# Designing a nanobody against a DUF4440 domain-containing protein

Target, a DUF4440 domain-containing protein: MELELAEHIKQLELKLLQTDLTANPTLMDDLIAGDFEEISSNGRVNSRNDVVNWLLQKNNNIQWVLTNFRIKVLTDDVVLVIYIAKILNGPNSASKGSIRSSIWKCRDQNWKIIFHQASQIDEIL

Starting nanobody, numbered sequentially along the chain: QVQLVESGGGLVRTGGSLRLSCAASGSISPNLIFKWYRQAPGLQREWIATINSNGRTSYASSVEGRFTGSRENEETVYLYLNNLEPEDTAVYYCEVIGGYFSDSYWGQGTQVTVSS

The two are predicted to dock like this:
């Protein structure tokens, strides 16, 4: 049950990263909460609108691998997610990737991301 | 769409110097993080330098002391390659990071060839 939830949320994270959201415009409303915020690797706080505009412009051919994926169930309808993200196909193979956290909230049986933060993994370590 | 262009490569003699540049454009946020990598023939791509959003830099041990990164502005960085050796022959790639969901972009690379 917690393992099933973790796999479900992992697939939602992958949808945000990999899916062509211009071809699937309802996914943004399905997956991203109205009050969503992100802290990007450069230390800025990005709004939902900033992130949605970006998702419409991203390279949809990038394949991501999420490893060390785990959740912490905070309440029946709130989970914290922690994982490492790497890009499989292309020039990023040398990068150690990023470690990320997200908060997902369930309302009316629909899980939406309310928070995301990524930190670049130190290449020296 | 984000576009990233590396330039400044070329043929240089051992002991010579080059300046590489990496320019990002398009719908990107300010204060980007830039990383430099290189790939020599038959080898895996290796990280060589990071230029953080505040201009602070870090280097792989193989290039520290010889290579220097600097930020020109929010969208453009340089990598100064000094005291080049034949082992520095590679395609040099720039990665820019700082988009939303910490997305990253890569250029097509610039060739550096160091002759004896």
């Amino acid at each position: 049950m917690e393992l099933e939830l973790a796999e479900h949320i992992k697939q939602l994270e992958l949808k945000l990263l990999q899916t062509d959201l211009t071809a699937n415009p309802t996914l943004m409303d399905d997956l991203i909460a109205g009050d969503f915020e992100e802290i990007s690797s450069n230390g800025r706080v990005n709004s939902r609108n900033d992130v949605v505009n970006w998702l419409l412009q991203k390279n949809n051919n990038i394949q991501w691998v999420l490893t060390n994926f785990r959740i912490k169930v905070l309440t029946d309808d709130v989970v914290l997610v922690i994982y490492i993200a790497k890009i499989l196909n292309g020039p990023n193979s040398a990068s150690k990737g990023s470690i990320r956290s997200s908060i997902w909230k369930c309302r009316d049986q629909n899980w939406k991301i309310i928070f995301h933060q990524a930190s670049q993994i130190d290449e020296i370590l | 769409q984000v576009q990233l262009v590396e330039s400044g490569g070329g043929l240089v003699r051992t002991g010579g110097s080059l300046r590489l540049s990496c320019a990002a454009s398009g719908s990107i946020s300010p204060n980007l993080i830039f990383k430099w990598y290189r790939q020599a023939p038959g080898l895996q791509r290796e990280w060589i330098a990071t230029i953080n959003s505040n201009g602070r830099t870090s280097y792989a041990s193989s290039v520290e002391g010889r290579f220097t990164g600097s930020r020109e502005n929010e969208e453009t960085v340089y990598l100064y390659l000094n005291n080049l050796e034949p082992e520095d022959t590679a395609v040099y790639y720039c990665e820019v990071i700082g988009g939303y969901f910490s997305d990253s972009y890569w250029g097509q690379g610039t060739q550096v060839t160091v002759s004896s």

All structures and binding outcomes here are computed predictions, not measurements.

## 1. Y100R

Binder Y100, in CDR3, lies against target N46, D50, V51 and W54. How does arginine fare in its place?

Result: The variant scores below the starting design, which remains the running best. It cannot be placed reliably on the target, so its contacts are unknown. Although target D50 offers a negative charge, the nonpolar surface of V51 and W54 may suit an uncharged side chain better.

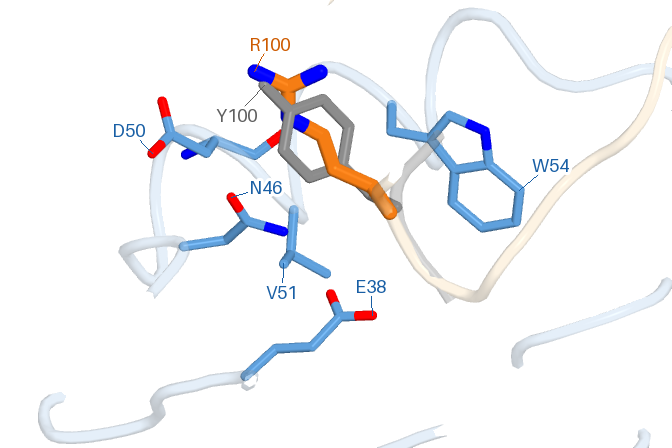
Y100R beside target E38, N46, D50, V51 and W54, with the old side chain gray, the new one orange and target residues blue. Dashes in these pictures mark polar contacts in a single prediction; only those that persist from model to model count as bonds in the text.

## 2. P30K+Y100F+Y105G

Binder P30, in CDR1, touches target R44 and hydrogen-bonds through its backbone to target N42. Binder Y100 covers the patch around target W54, a residue that binder Y105 only grazes. What happens when all three change?

Result: The prediction is about level with the running best, and the substitutions are dropped. Binder F100 keeps the tyrosine's contacts and adds target E38, suggesting that the hydroxyl is dispensable. Binder K30 only brushes target R44, G105 has no lasting contact, and some hydrogen bonds to target S41 and N92 disappear.

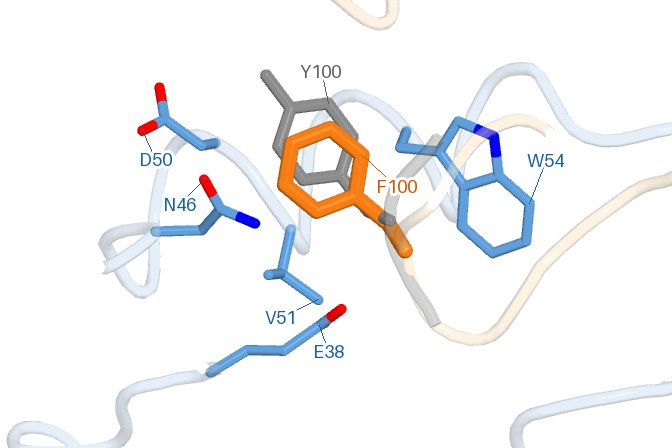
Y100F with target E38, N46, D50, V51 and W54.

## 3. S58H+F101W

Binder S58, in CDR2, just reaches target I124. In CDR3, F101 sits among target L16, L17, F36, V51 and H116, its backbone hydrogen-bonded to target E38 and R100. What do larger side chains do here?

Result: This variant roughly ties with the running best and is not kept. Binder H58 rests on target I124, while W101 keeps the phenylalanine's contacts and adds target W54 and I113. Binder W106 loses its hydrogen bond to target N92. The pocket seems to accept a larger aromatic ring without evident gain.

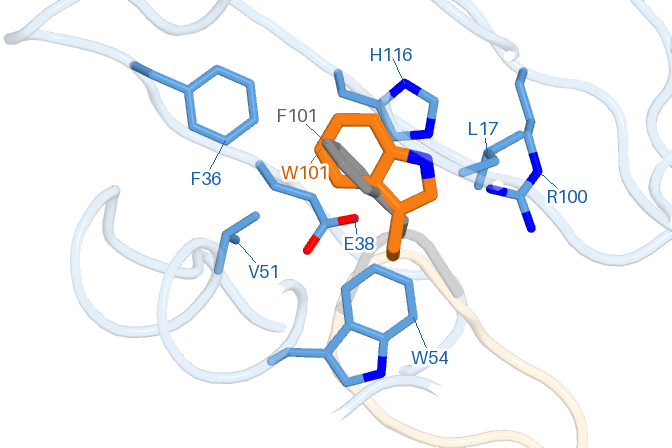
F101W among target L17, F36, E38, V51, W54, R100 and H116.

## 4. P30Q+I33H+F101Q

In CDR1, binder P30 contacts target N42 and R44, and binder I33 leans on target S41. Binder F101 fills the pocket by target L17. How do more polar residues compare?

Result: They come out behind the running best, with no dependable binding pose. Putting a polar amide in a largely hydrophobic pocket is a plausible cause, though the CDR1 substitutions may contribute.

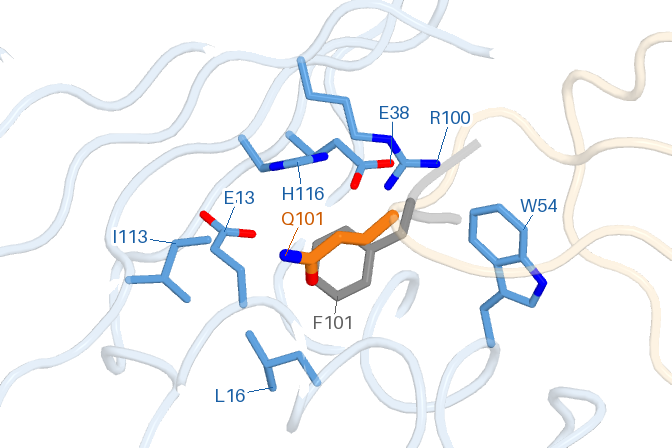
F101Q with target E13, L16, E38, W54, R100, I113 and H116.

## 5. Y100K+S102L

Binder Y100 lies on the patch around target V51 and W54, while binder S102 hydrogen-bonds to target S41. What follows from lysine and leucine at these CDR3 positions?

Result: The pair scores below the running best, and its placement is uncertain. Lysine brings charge to position 100, as arginine does, and leucine has no hydroxyl to offer target S41. Either could be responsible.

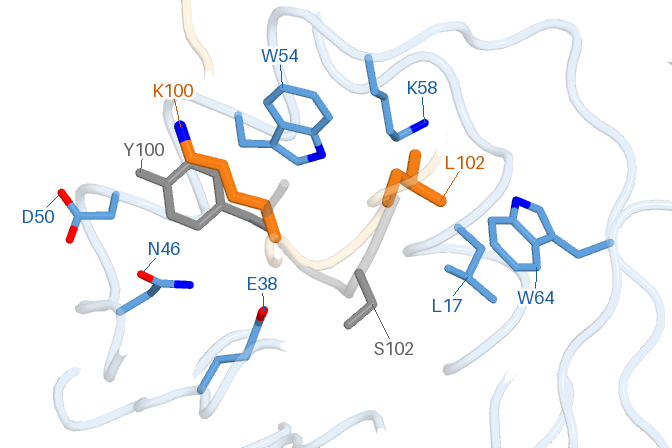
Y100K+S102L laid onto the earlier design's pose, near target L17, E38, N46, D50, W54, K58 and W64.

## 6. Y59W

Binder Y59, in CDR2, makes only glancing contact with target I124. Does a larger ring matter?

Result: The variant is about even with the running best, which stays. Binder W59 still only skims target I124, so this position is probably peripheral. The hydrogen bond from binder W106 to target N92 is lost at no apparent cost.

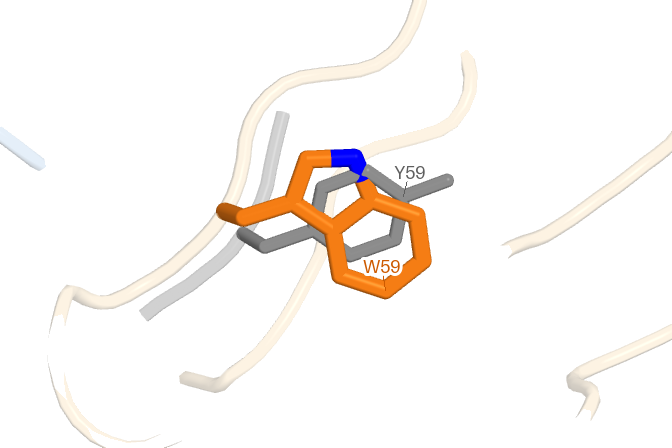
Y59W, with no target residue close enough to draw.

## 7. E95L

Binder E95, at the base of CDR3, hydrogen-bonds to target N92. How does a nonpolar replacement do?

Result: The prediction hardly moves, and E95 is retained. Binder L95 scarcely reaches target N92. Binder I33 leaves target S41, and binder R45 and S104 lose hydrogen bonds to target P91 and N92, respectively. These interactions appear not to be decisive.

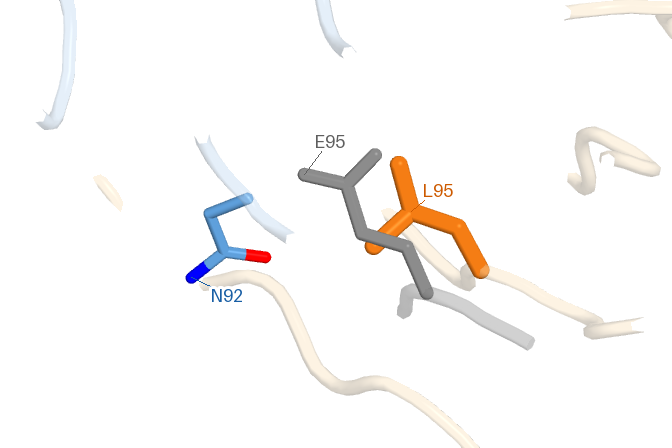
E95L beside target N92.

## 8. Y100D

Binder Y100 touches target N46, D50, V51 and W54. What does a short, negatively charged side chain do there?

Result: It comes out far behind the running best, and no reliable pose emerges. Aspartate probably gives up nonpolar contact while bringing a like charge near target D50 and E38. Neither sign of charge seems to suit this position.

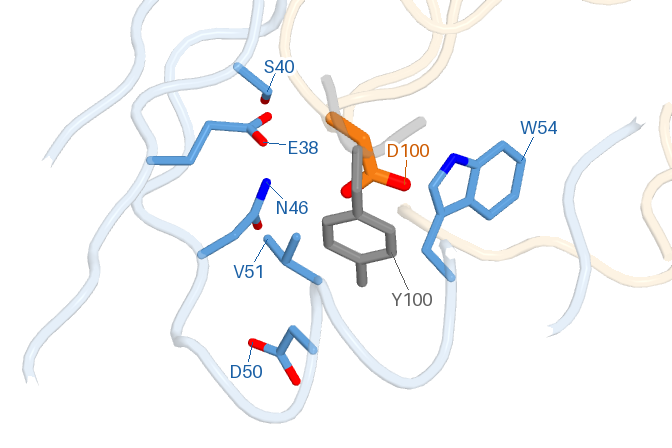
Y100D laid onto the earlier design's pose, with target E38, S40, N46, D50, V51 and W54.

## 9. N31D+G99P

Binder N31, in CDR1, lightly touches target N42 and R44. Binder G99, in CDR3, grazes target E38 and S40. How do an added charge and a more rigid backbone fare together?

Result: The variant scores above the starting design and becomes the running best. Binder D31 forms a salt bridge with target R44 and hydrogen-bonds to N42, while the backbone of binder P99 bonds to target N46. Some hydrogen bonds from binder P30, S102 and S104 are lost. Charge pairing and a stiffer CDR3 are both plausible reasons, and their effects cannot be separated.

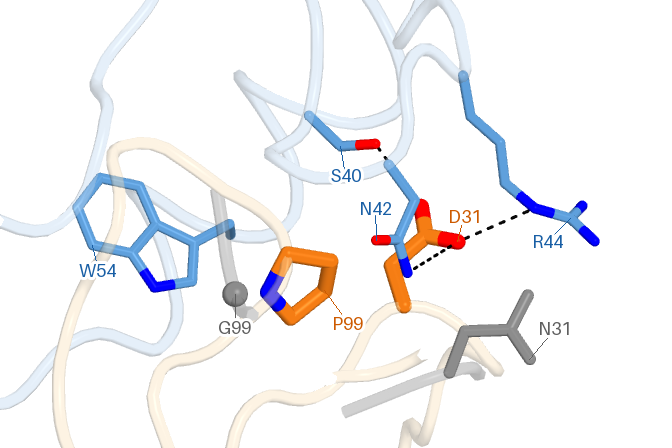
N31D+G99P with target S40, N42, R44 and W54.

## 10. D103L

In the running best, binder D103 of CDR3 lies against target W54 and hydrogen-bonds to it. What is the effect of leucine, which cannot make that side-chain bond?

Result: Leucine comes out ahead in the prediction and is carried forward with N31D+G99P. Binder L103 nestles against target W54, L55 and K58, and binder V2, S27 and P99 now meet W54 too. Hydrophobic contact along this target helix seems to outweigh the hydrogen bonds lost here and at binder D31 and R45.

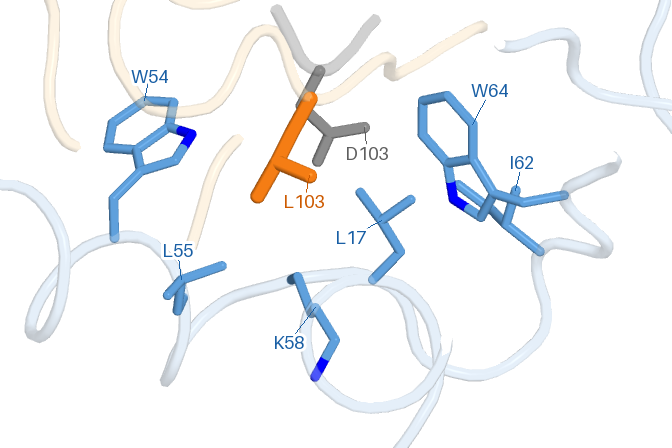
D103L with target L17, W54, L55, K58, I62 and W64.

## 11. S29F+S53N

Binder S29, in CDR1, just reaches target R44, and binder S53, in CDR2, brushes target S41 and N42. What happens when both serines grow?

Result: The variant scores below the running best and is set aside. Binder F29 meets target W54 and binder N53 hydrogen-bonds to target S41. However, binder S27 leaves W54 and binder Q1 loses its backbone bond to target Q57. The bulky ring may disturb its neighbours, but neither substitution is tested alone.

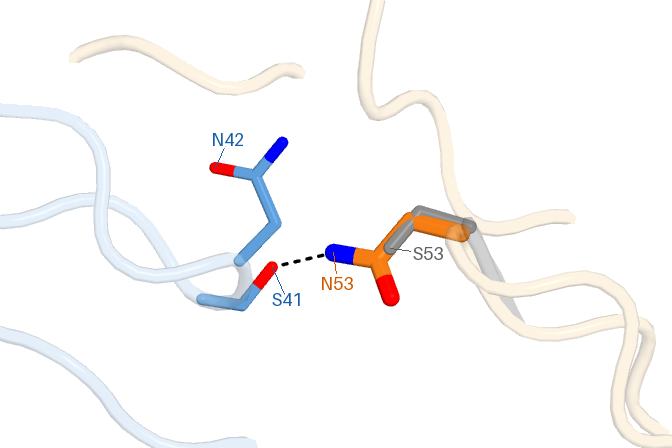
S53N beside target S41 and N42.

## 12. S29F+S53N+S102D

Binder S29 and S53 only graze the target, while binder S102 now bonds through its backbone to target R100. How does the previous pair do with aspartate at 102?

Result: This combination also falls behind the running best. Binder D102 keeps the backbone bond, hydrogen-bonds to target S41 and Q120, and touches A118. Binder N53 bonds to the backbone of target N42, while F29 finds no steady partner. The gains may be offset by the loss of a hydrogen bond from binder D31 to target N42 and of binder P99's contact with target W54.

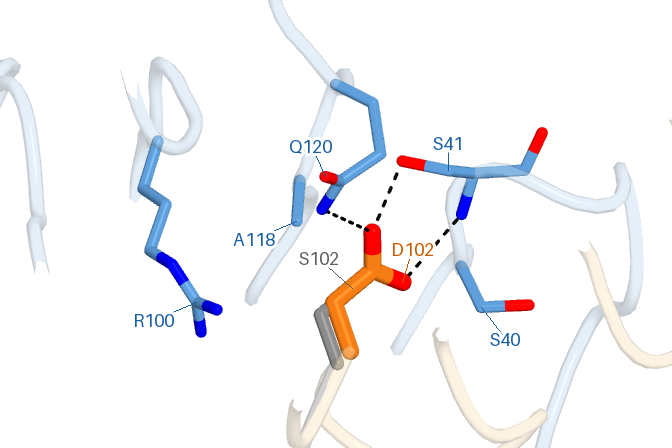
S102D with target S40, S41, R100, A118 and Q120.

## 13. S53N+Y100V+S102D

Binder S53 skims target S41 and N42, and the backbone of binder S102 bonds to target R100. Binder Y100 covers target N46, D50, V51 and W54, with a backbone bond to W54. What if valine at 100 accompanies the two serine substitutions?

Result: The variant scores above the running best and replaces it, carrying all three substitutions forward. Binder V100 still touches target N46, V51 and W54, so an aromatic ring appears unnecessary. Binder N53 and D102 repeat their hydrogen bonds from variant 12, although D102 sits near the like charge of target E38 and binder D31 loses its salt bridge. The difference from variant 12 could come from keeping S29, introducing V100, or both.

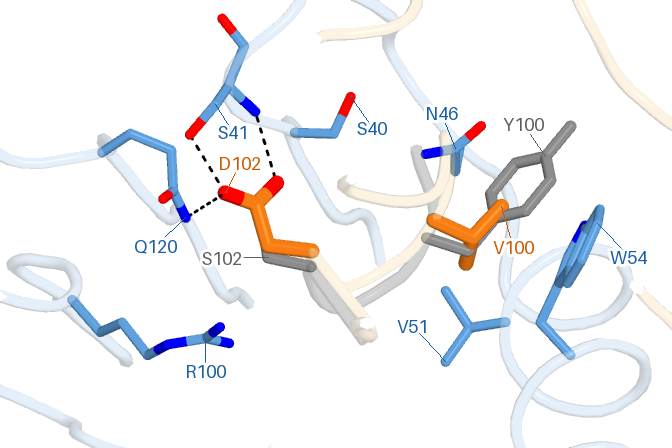
Y100V+S102D with target S40, S41, N46, V51, W54, R100 and Q120.

## 14. D31Y+I33W+S104A

Binder D31 touches target N42 and bonds to it through the backbone, and binder I33 rests on target S41. Binder S104 sits at the edge of target I62, I87 and N92. How do two large CDR1 rings and a CDR3 alanine compare?

Result: They come out behind, leaving the running best unchanged. Binder W33 contacts target S41, N42 and Q120, and the backbones of binder I97 and G98 gain bonds to N42. Binder Y31 nearly loses N42, and A104 remains marginal. Losing the aspartate may matter, but the contacts do not clearly explain the outcome.

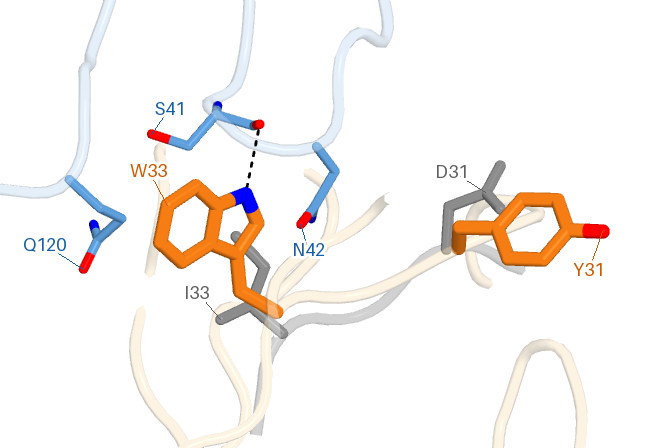
D31Y+I33W with target S41, N42 and Q120.

## 15. L103I

Binder L103 lies against target W54. How does its isomer fare?

Result: Isoleucine scores below the running best, so leucine stays. Binder I103 loses target W54 and only brushes K58 and W64. Because isoleucine branches closer to the backbone, shape as well as hydrophobicity probably matters here.

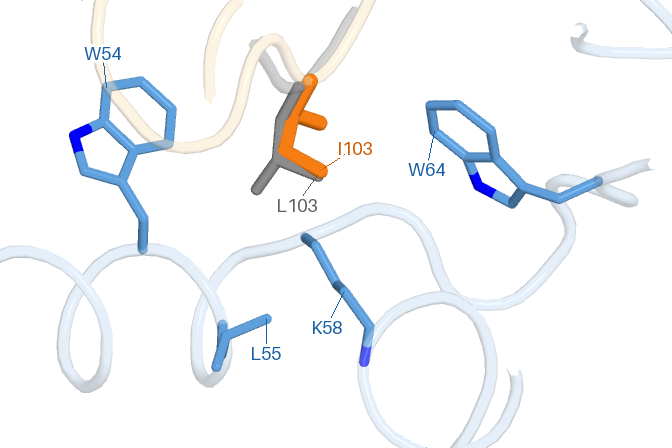
L103I with target W54, L55, K58 and W64.

## 16. S29T+Y59G+V100I

Binder S29 grazes target N42 and R44, binder Y59 grazes target I124, and binder V100 sits on target N46, V51 and W54. What comes of two small enlargements and the removal of a ring?

Result: The variant lands far below the running best and is discarded. Binder I100 touches target D50, V51 and W54, T29 stays marginal, and G59 has no steady contact. Binder framework residues R45 and Y93 lose interactions with target G90 and P91, respectively. Glycine may loosen CDR2, or isoleucine may shift CDR3, but these modest contact changes do not explain so large a drop.

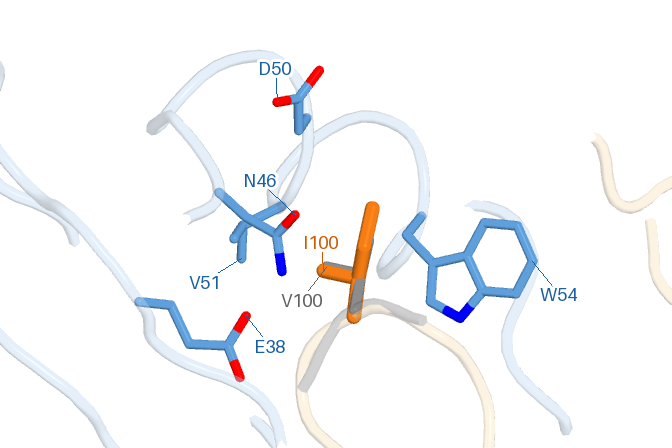
V100I with target E38, N46, D50, V51 and W54.

## 17. S104E

Binder S104, in CDR3, makes faint contact with target I62, I87 and N92. What does a longer, acidic side chain do?

Result: Glutamate comes out behind the running best and is not adopted. Binder E104 presses against target W64 and I87, likely a poor setting for a charge. Binder D31 regains its salt bridge with target R44, but binder R45 and Y93 again lose interactions with target G90 and P91.

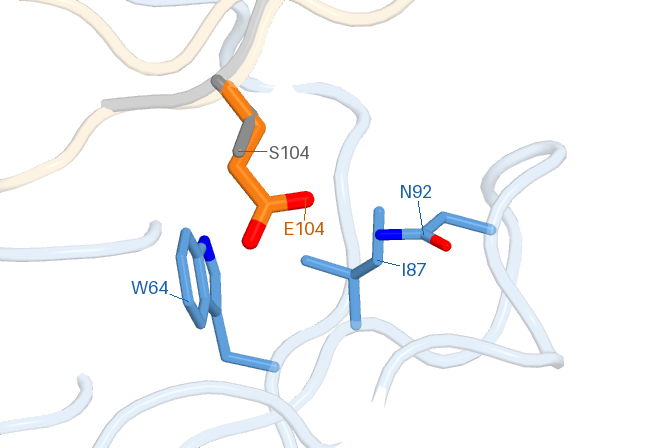
S104E with target W64, I87 and N92.

## The overall design and what the predictions favor

The overall best is variant 13, which carries N31D+S53N+G99P+Y100V+S102D+D103L. It scores far above the starting design, and its interface is predicted with confidence.

Its sequence: QVQLVESGGGLVRTGGSLRLSCAASGSISPDLIFKWYRQAPGLQREWIATINNNGRTSYASSVEGRFTGSRENEETVYLYLNNLEPEDTAVYYCEVIGPVFDLSYWGQGTQVTVSS

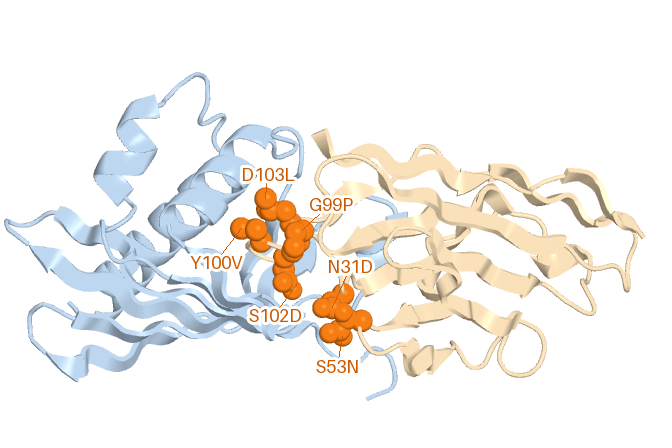
The whole final complex, with the target pale blue, the binder pale orange and side chains that differ from the start as orange spheres.

CDR3 carries the core of the modelled interface. The predictions favor an aromatic residue at binder position 101, in the pocket by target L17, V51 and H116, with its backbone bonded to target E38 and R100. Around target W54, they favor leucine at binder 103, the only gain traced to a single substitution, and an uncharged residue at 100. Valine, tyrosine and phenylalanine all appear acceptable there, while isoleucine remains in doubt.

Target S41 and N42 appear to suit small polar partners, supplied by binder D31, N53 and D102, with binder P99 bonding through its backbone nearby. These four are supported only in combination. Around the core, binder K35 pairs with target E123, and framework residues Y37, R45 and W106 cover the stretch around target P91.

The predictions argue against charge at binder 100, isoleucine at 103 and glutamate at 104. Less directly, they disfavor glutamine at 101, glycine at 59 and bulky rings in CDR1. Added contacts alone do not ensure stronger predicted binding, and the shape and charge of each side chain seem to matter more.